Designing a minibinder against tRNA CCA-pyrophosphorylase

The target sequence, from tRNA CCA-pyrophosphorylase: MSTRITPLQVYKLLPGTNCKKCGTTCMGFAMKLINRQARIEDCPLLTSDPKYAGKLAELTKLLAPLISASETLVNIDLDKCIGCGNCVIACPANVVLDTRAGKGLNPLSDEVLWLVEDGKIKVLHLEKCRRYPPHRMNCNVCELVCYSEAIKVVA

The starting binder, 65 residues long: DDEIVEEIVEEVVEIVKENKGEDKEEIIEFAKATVKHEIETSGDTTTTTEEMIEKVIAKIEEAID

Folding the sequences together gives this model.
């Protein structure tokens, strides 16, 4: 089961009134929340009307991983990382940057997105990730191959 | 696969009806993002995903009109 945060999940926790006090429709607000272009507090109905208190609590819980995530919306828990290198050799960006990754080997170049060093994943160039803004492709390869579940795509 | 698509379409179409008169491009972008995230997190292939997205968007465009 994916733990990704989706626009539909966020929308269901908004009032749905389209009052536009946050500057957009509730659909637009959901999209802005996921892209980290808005905060929950920007919706005055959620923060001031007691009938939305339950939705506010659930939305806060839902979005917590998103707020702490990197620019690619990928979280890495180094405590869970076992240094297997699956994400390094499977990463489309890495494979293009260093052909050793495409052959199942740890990169030798410092120009790659990441490599294994000292038994753990080490990020060198986060901006090389296909998920990096502004393009922000919807890639999840690293999550799919990380069997220790150290890598999670949050949105 | 088809059951998941139908559930997504029904929920999004209901949202579209609640937002009649709003920006059609915003509705389509919201629906596209939702469908893409739901289908790709289910483990479907990219080819299947693209066909499902097109099918869902076509149904949503009908609901707007």
């Amino acid at each position: 089961m994916s733990t990704r945060i989706t626009p539909l999940q966020v929308y269901k926790l908004l009032p749905g009134t389209n009052c536009k006090k946050c500057g957009t429709t509730c659909m637009g607000f959901a999209m802005k929340l996921i892209n980290r272009q808005a905060r929950i507090e920007d919706c005055p109905l959620l923060t001031s009307d007691p009938k939305y208190a339950g939705k506010l609590a659930e939305l806060t819980k839902l979005l917590a991983p998103l707020i702490s995530a990197s620019e690619t919306l990928v979280n890495i828990d180094l405590d869970k990382c076992i240094g297997c290198g699956n994400c390094v050799i499977a990463c489309p960006a890495n494979v293009v940057l260093d052909t050793r990754a495409g052959k199942g080997l740890n990169p030798l170049s410092d120009e790659v997105l990441w490599l294994v060093e000292d038994g753990k994943i080490k990020v060198l160039h986060l901006e090389k990730c296909r998920r990096y803004p502004p393009h922000r492709m919807n890639c999840n390869v690293c999550e799919l191959v990380c069997y220790s579940e150290a890598i999670k795509v949050v949105a | 696969d088809d059951e998941i698509v139908e559930e997504i379409v029904e929920e999004v179409v209901e949202i579209v009806k609640e937002n009649k008169g709003e920006d059609k491009e915003e509705i389509i972008e919201f629906a596209k993002a939702t469908v893409k995230h739901e289908i790709e997190t289910s483990g479907d292939t990219t080819t299947t995903t693209e066909e499902m997205i097109e099918k869902v968007i076509a149904k949503i465009e009908e609901a707007i009109d």

The target site combines a largely nonpolar helical patch (Pro7, Leu8, Tyr11, Met27, Met31) with Lys12 and loops carrying Arg4, Asn18, Thr25 and Asn138. The binder meets it with two helices and the loop between them. Every structure and outcome here is computed rather than measured. Each round makes replacements in the binder and is judged against the parent, the best design so far.

1. Is F30Y bad news for binding? No, the prediction is neutral, and the parent stays. In the binder's second helix, Phe30 rests on the target's Pro7, Tyr11, Met27 and Met31, while tyrosine keeps only the methionines. The added hydroxyl seems tolerable but offers no evident benefit.

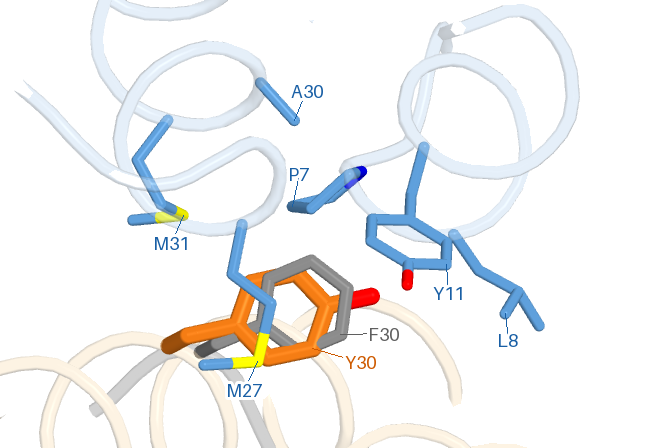
F30Y near target Pro7, Tyr11, Met27 and Met31, with the old side chain gray, the new one orange and target residues blue. Each close-up shows one of several predicted models, with close polar atoms joined by dashes; the text follows the consensus of the predictions, so the two can differ.

2. If the E26A variant were made, would it lose grip on the target? Yes, its predicted grip loosens. Glu26, in the binder's second helix, hydrogen-bonds to target Thr25, and with alanine the binder has no reliable placement. A methyl group may be too short to offer anything in exchange.

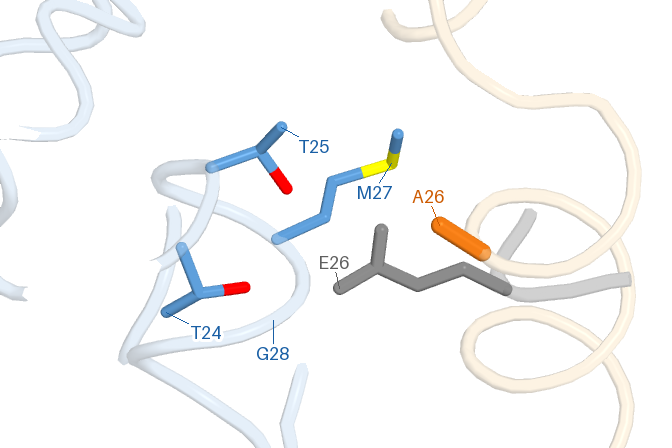
E26A beside target Thr25, Met27 and Gly28.

3. Is E11L+F30S+E40H expected to raise or lower affinity? It is expected to lower it. The parent's Glu11, in the first helix, forms a salt bridge with target Lys12, its Phe30 covers the nonpolar patch, and its Glu40 hydrogen-bonds to target Asn138. The variant's pose is uncertain. Trading a large ring for serine plausibly hurts, but the three effects cannot be separated.

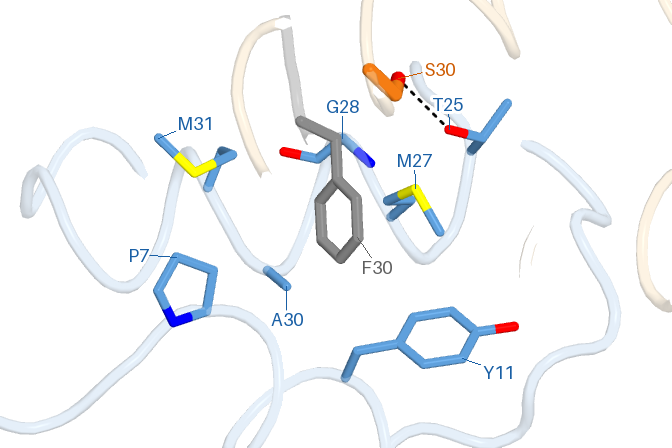
F30S among target Pro7, Tyr11, Met27 and Met31.

4. Briefly, what does I15A+E22F do to binding? It impairs it in the model. The binder's Ile15, in the first helix, lies against target Tyr11 and Met27, while its loop residue Glu22 pairs with target Lys20 and touches Thr25. No convincing complex emerges, and either lost bulk or lost charge could be responsible.

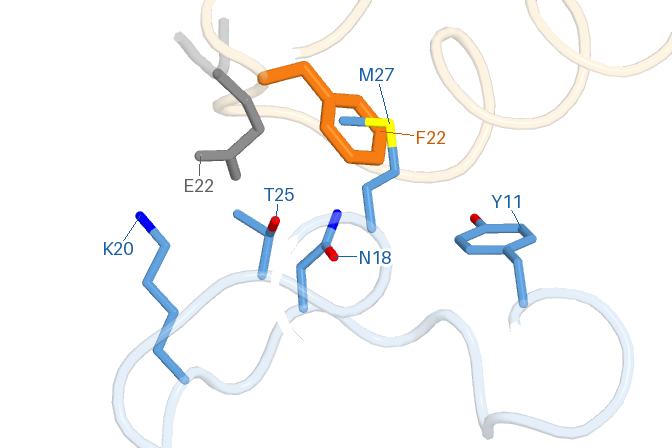
E22F near target Lys20, Thr25 and Met27, with the variant laid onto the parent's pose.

5. Does E26M spell trouble for binding? No, predicted binding rises, and this becomes the parent. The binder's Met26 gives up glutamate's hydrogen bond to target Thr25 and settles against Met27 and Gly28. Binder Glu22 now bonds to Thr25, though binder Glu18 loses its bond to target Tyr11. Since alanine fared worse here, the gain probably comes from a side chain long enough to reach the nonpolar surface.

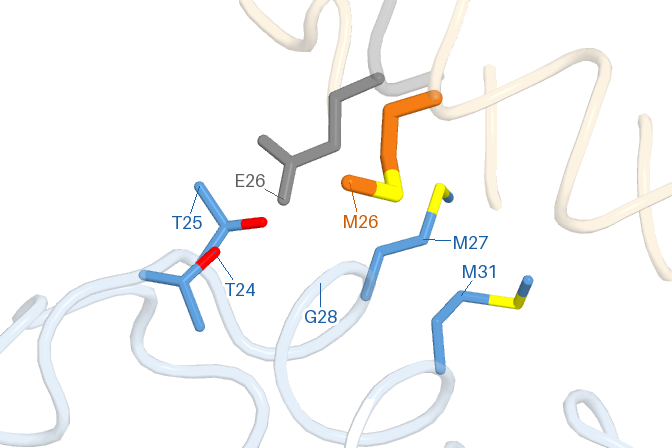
E26M beside target Thr25, Met27, Gly28 and Met31.

6. Would I8V+E22I+K36M loosen the binder's hold? Yes, the modelled hold is far weaker, with no dependable pose. In the parent, Ile8 of the first helix grazes target Leu8, Glu22 bonds to target Thr25, and Lys36 of the second helix leans on target Asn138. Isoleucine's side chain cannot make that hydrogen bond, which is one possible cause among several.

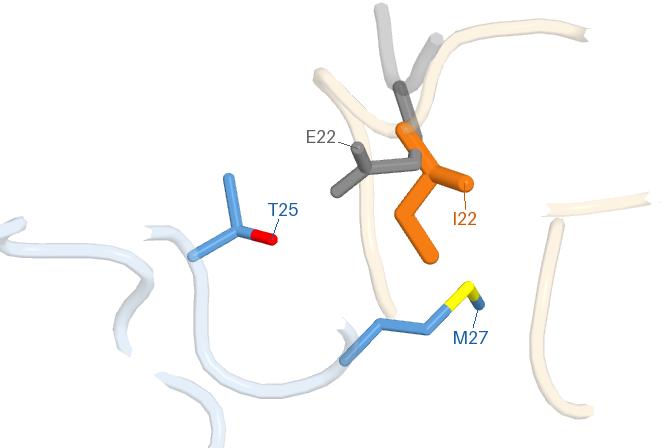
E22I near target Thr25 and Met27, with the variant superimposed on the parent's pose.

7. Should we expect E11K+E29D+H37F to enhance or reduce affinity? We should expect a large reduction. Lysine at binder position 11 would face the like charge of target Lys12, and phenylalanine cannot reproduce the hydrogen bonds from binder His37 to target Ser2 and Arg4. Binder Glu29 only brushes target Met31. With the variant's placement unresolved, these explanations remain inferences.

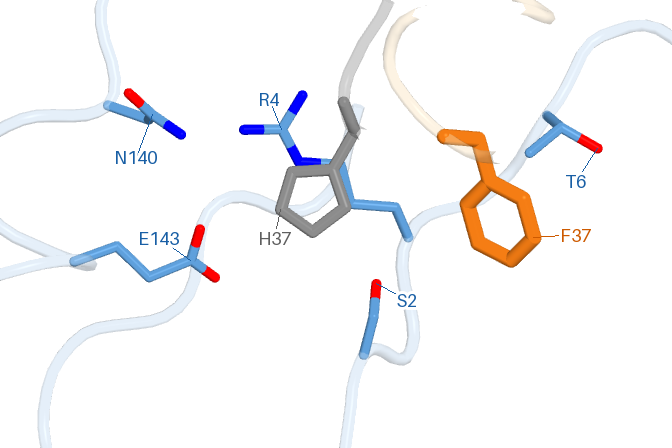
H37F near target Ser2, Arg4 and Thr6.

8. In short, how does N19Q+T34I affect binding? The prediction is much worse. The binder's loop residue Asn19 hydrogen-bonds to target Tyr11 and Asn18, and its Thr34, in the second helix, bonds to the backbone of target Leu8. Glutamine lengthens one side chain and isoleucine removes the other's hydroxyl. Either might upset a close polar fit, and the model finds no settled arrangement.

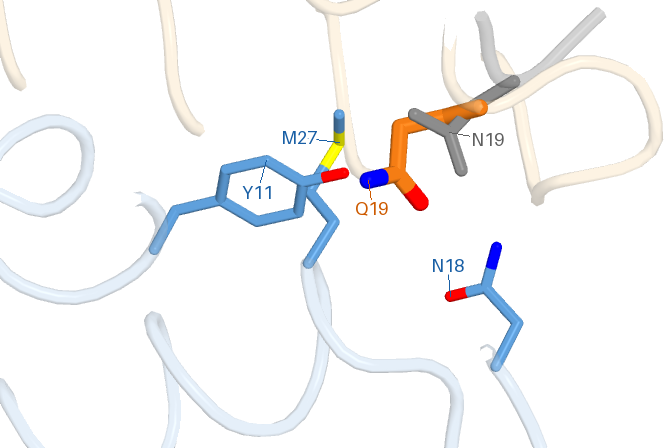
N19Q near target Tyr11, Asn18 and Met27, with the variant placed in the parent's pose.

9. Is V12L+A33K+T41N bad for binding? No, computed binding improves, and all three replacements carry forward. Binder Thr41, in the second helix, hardly reaches the target, whereas Asn41 sits against target Thr3 and Arg4 and bonds to the Arg4 backbone. Binder Lys33 keeps alanine's contact with target Pro7 and adds Ile34, presumably through its long hydrocarbon stem. Binder His37 gains a bond to the target's Ile5 backbone, while position 12 has no steady contact before or after. No replacement can claim the credit alone.

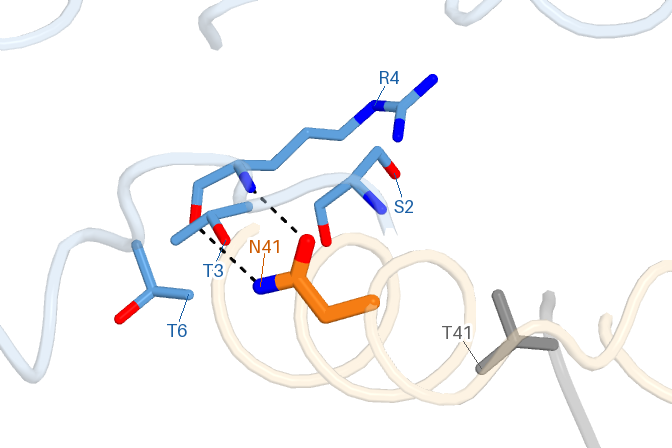
T41N beside target Ser2, Thr3 and Arg4, with the old binder laid onto the new pose.

10. If we made I27M, would the grip slip? No, it is predicted to stay about the same, so the parent is kept. Either side chain at this position in the binder's second helix touches target Met27. Elsewhere, hydrogen bonds are both gained and lost. The spot seems to accept either nonpolar shape.

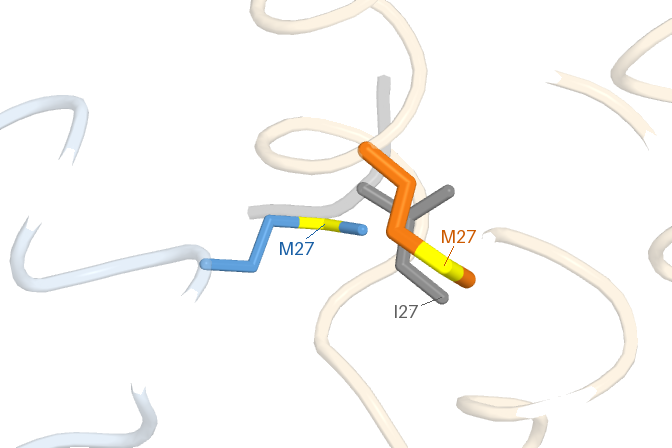
I27M beside target Met27.

11. Is E11Y+E40W+T45Y expected to strengthen or weaken binding? It is expected to do neither, and the parent stands. Binder Glu11 and Glu40 surrender their salt bridges to target Lys12 and Arg4, but the new rings still lie against those residues. Binder Trp40 also reaches target Glu143 and Leu144, and loop residue Tyr45 meets target Met1. Added packing may offset the lost charge pairs, so neither bridge looks indispensable.

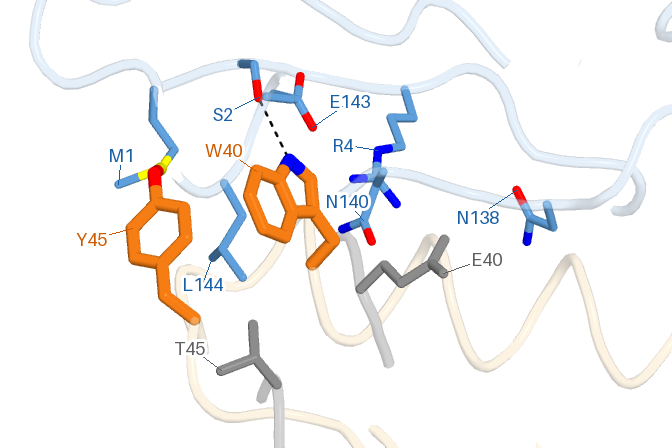
E40W+T45Y near target Met1, Arg4, Glu143 and Leu144.

12. Briefly, what does I15V mean for binding? It has little predicted effect and is not adopted. The binder's Ile15 touches target Leu8 and Tyr11, and the shorter valine retains Tyr11. Binder Ile8 now meets target Leu8, perhaps making up the difference.

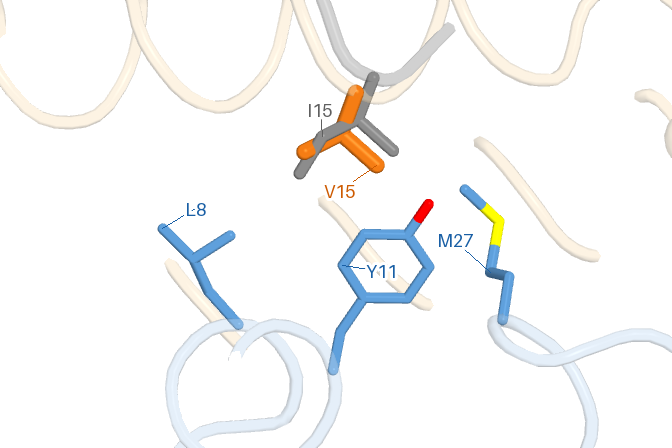
I15V near target Leu8, Tyr11 and Met27.

13. Is E11Q+E22K+F30W bad news for binding? Yes, predicted binding suffers badly, and no trustworthy pose remains. On the binder, glutamine neutralizes the partner of target Lys12, lysine reverses the charge beside target Thr25, and tryptophan enlarges the ring on the nonpolar patch. Crowding or charge could matter, although round 11 argues against blaming the lost salt bridge alone.

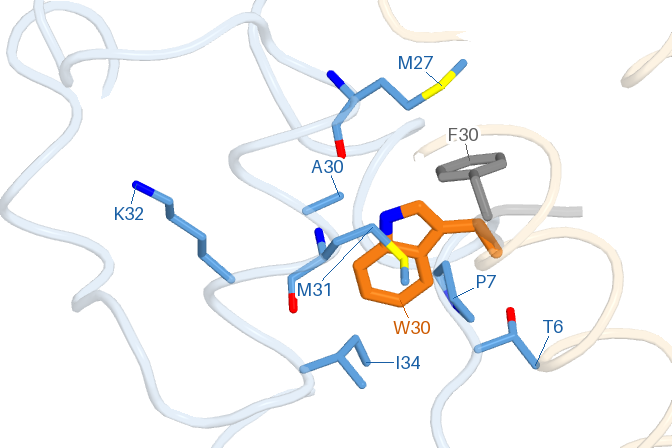
F30W near target Pro7, Met27, Met31 and Ile34, with the variant overlaid on the parent's pose.

14. Would a V9A variant hold the target less firmly? No, its modelled hold is about the same, and the parent remains. Neither valine nor alanine at this position in the binder's first helix makes lasting contact with the target, which probably explains the indifference.

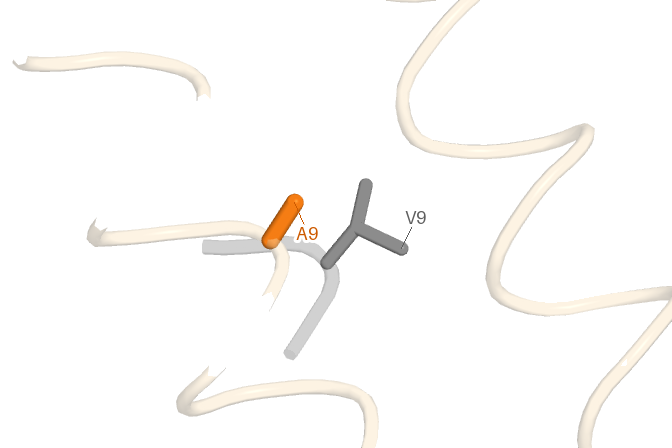
V9A, with no target residue close enough to be drawn.

15. Which way is A31V+K36R expected to move affinity? It is expected to raise it, making this the new parent. Binder Arg36 rests on target Asn138, which lysine only skims in the outgoing parent. Position 31, also in the second helix, has no steady target contact, yet the binder's Ile8 and Leu12 now both meet target Leu8. Valine may adjust how the helices sit together, or arginine may steady the interface, but neither is tested alone.

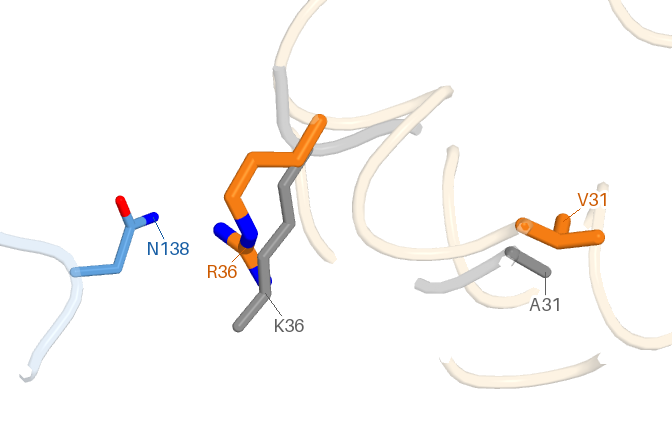
A31V+K36R, with target Asn138.

16. How does binding fare with E11L+E22A? Far worse, by prediction. Binder Leu11 keeps glutamate's contact with target Leu8 but loses Lys12 entirely, unlike the earlier tyrosine. Binder Ala22 cannot keep the hydrogen bond to target Thr25. Binder Asn19 takes up that bond but lets go of target Asn18, and binder His37 loses its backbone bond. The damage seems to spread along the interface, and either replacement could start it.

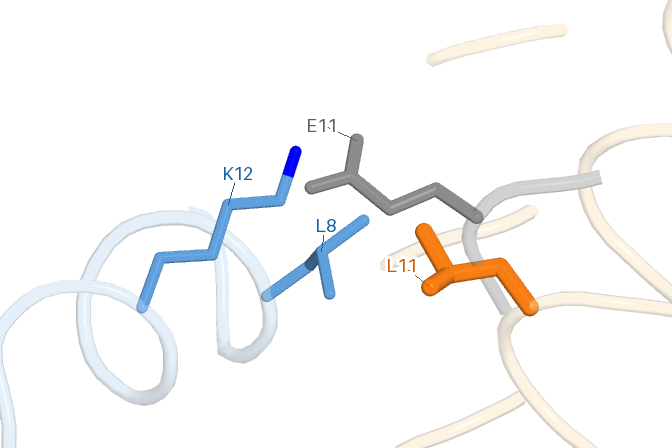
E11L beside target Leu8 and Lys12.

The best design comes from round 15 and carries V12L+E26M+A31V+A33K+K36R+T41N. Its predicted binding is far better than that of the starting binder, and its interface is modelled with confidence.

Its sequence is: DDEIVEEIVEELVEIVKENKGEDKEMIIEFVKKTVRHEIENSGDTTTTTEEMIEKVIAKIEEAID

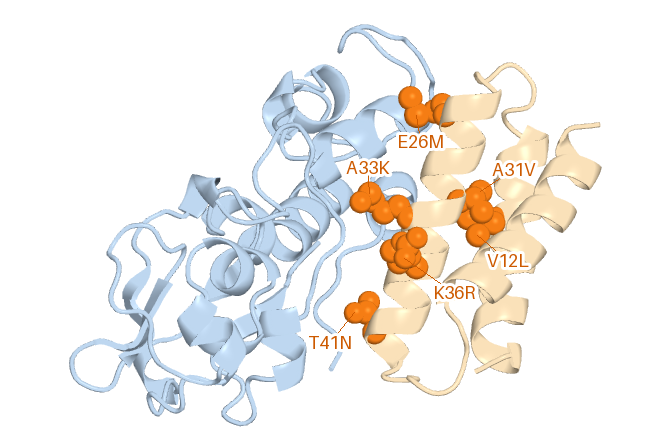
The whole final complex, with the target pale blue, the binder pale orange and side chains that differ from the start as orange spheres.

What does this target want from a binder? The predictions favor nonpolar cover for its helical patch: an aromatic ring at binder position 30, a long side chain such as methionine at 26, and aliphatic residues at 8, 12, 15 and 27. Met26 is the only gain traced to a single replacement.

Around that core, they favor keeping the binder's polar contacts: Asn19 with target Tyr11 and Asn18, Glu22 with Thr25, Thr34 with the Leu8 backbone, and His37 and Asn41 with the backbone near the target's N terminus. Long, basic Lys33 and Arg36 also belong to improved combinations. Binder positions 11 and 40 suit glutamates facing target Lys12 and Arg4, though large rings pass in one combination.

The predictions argue against alanine at binder position 26. They also suggest caution with serine or tryptophan at 30, with leucine, lysine or glutamine at 11, and with replacing Asn19, Glu22, Thr34 or His37, although all of that evidence comes from combined replacements.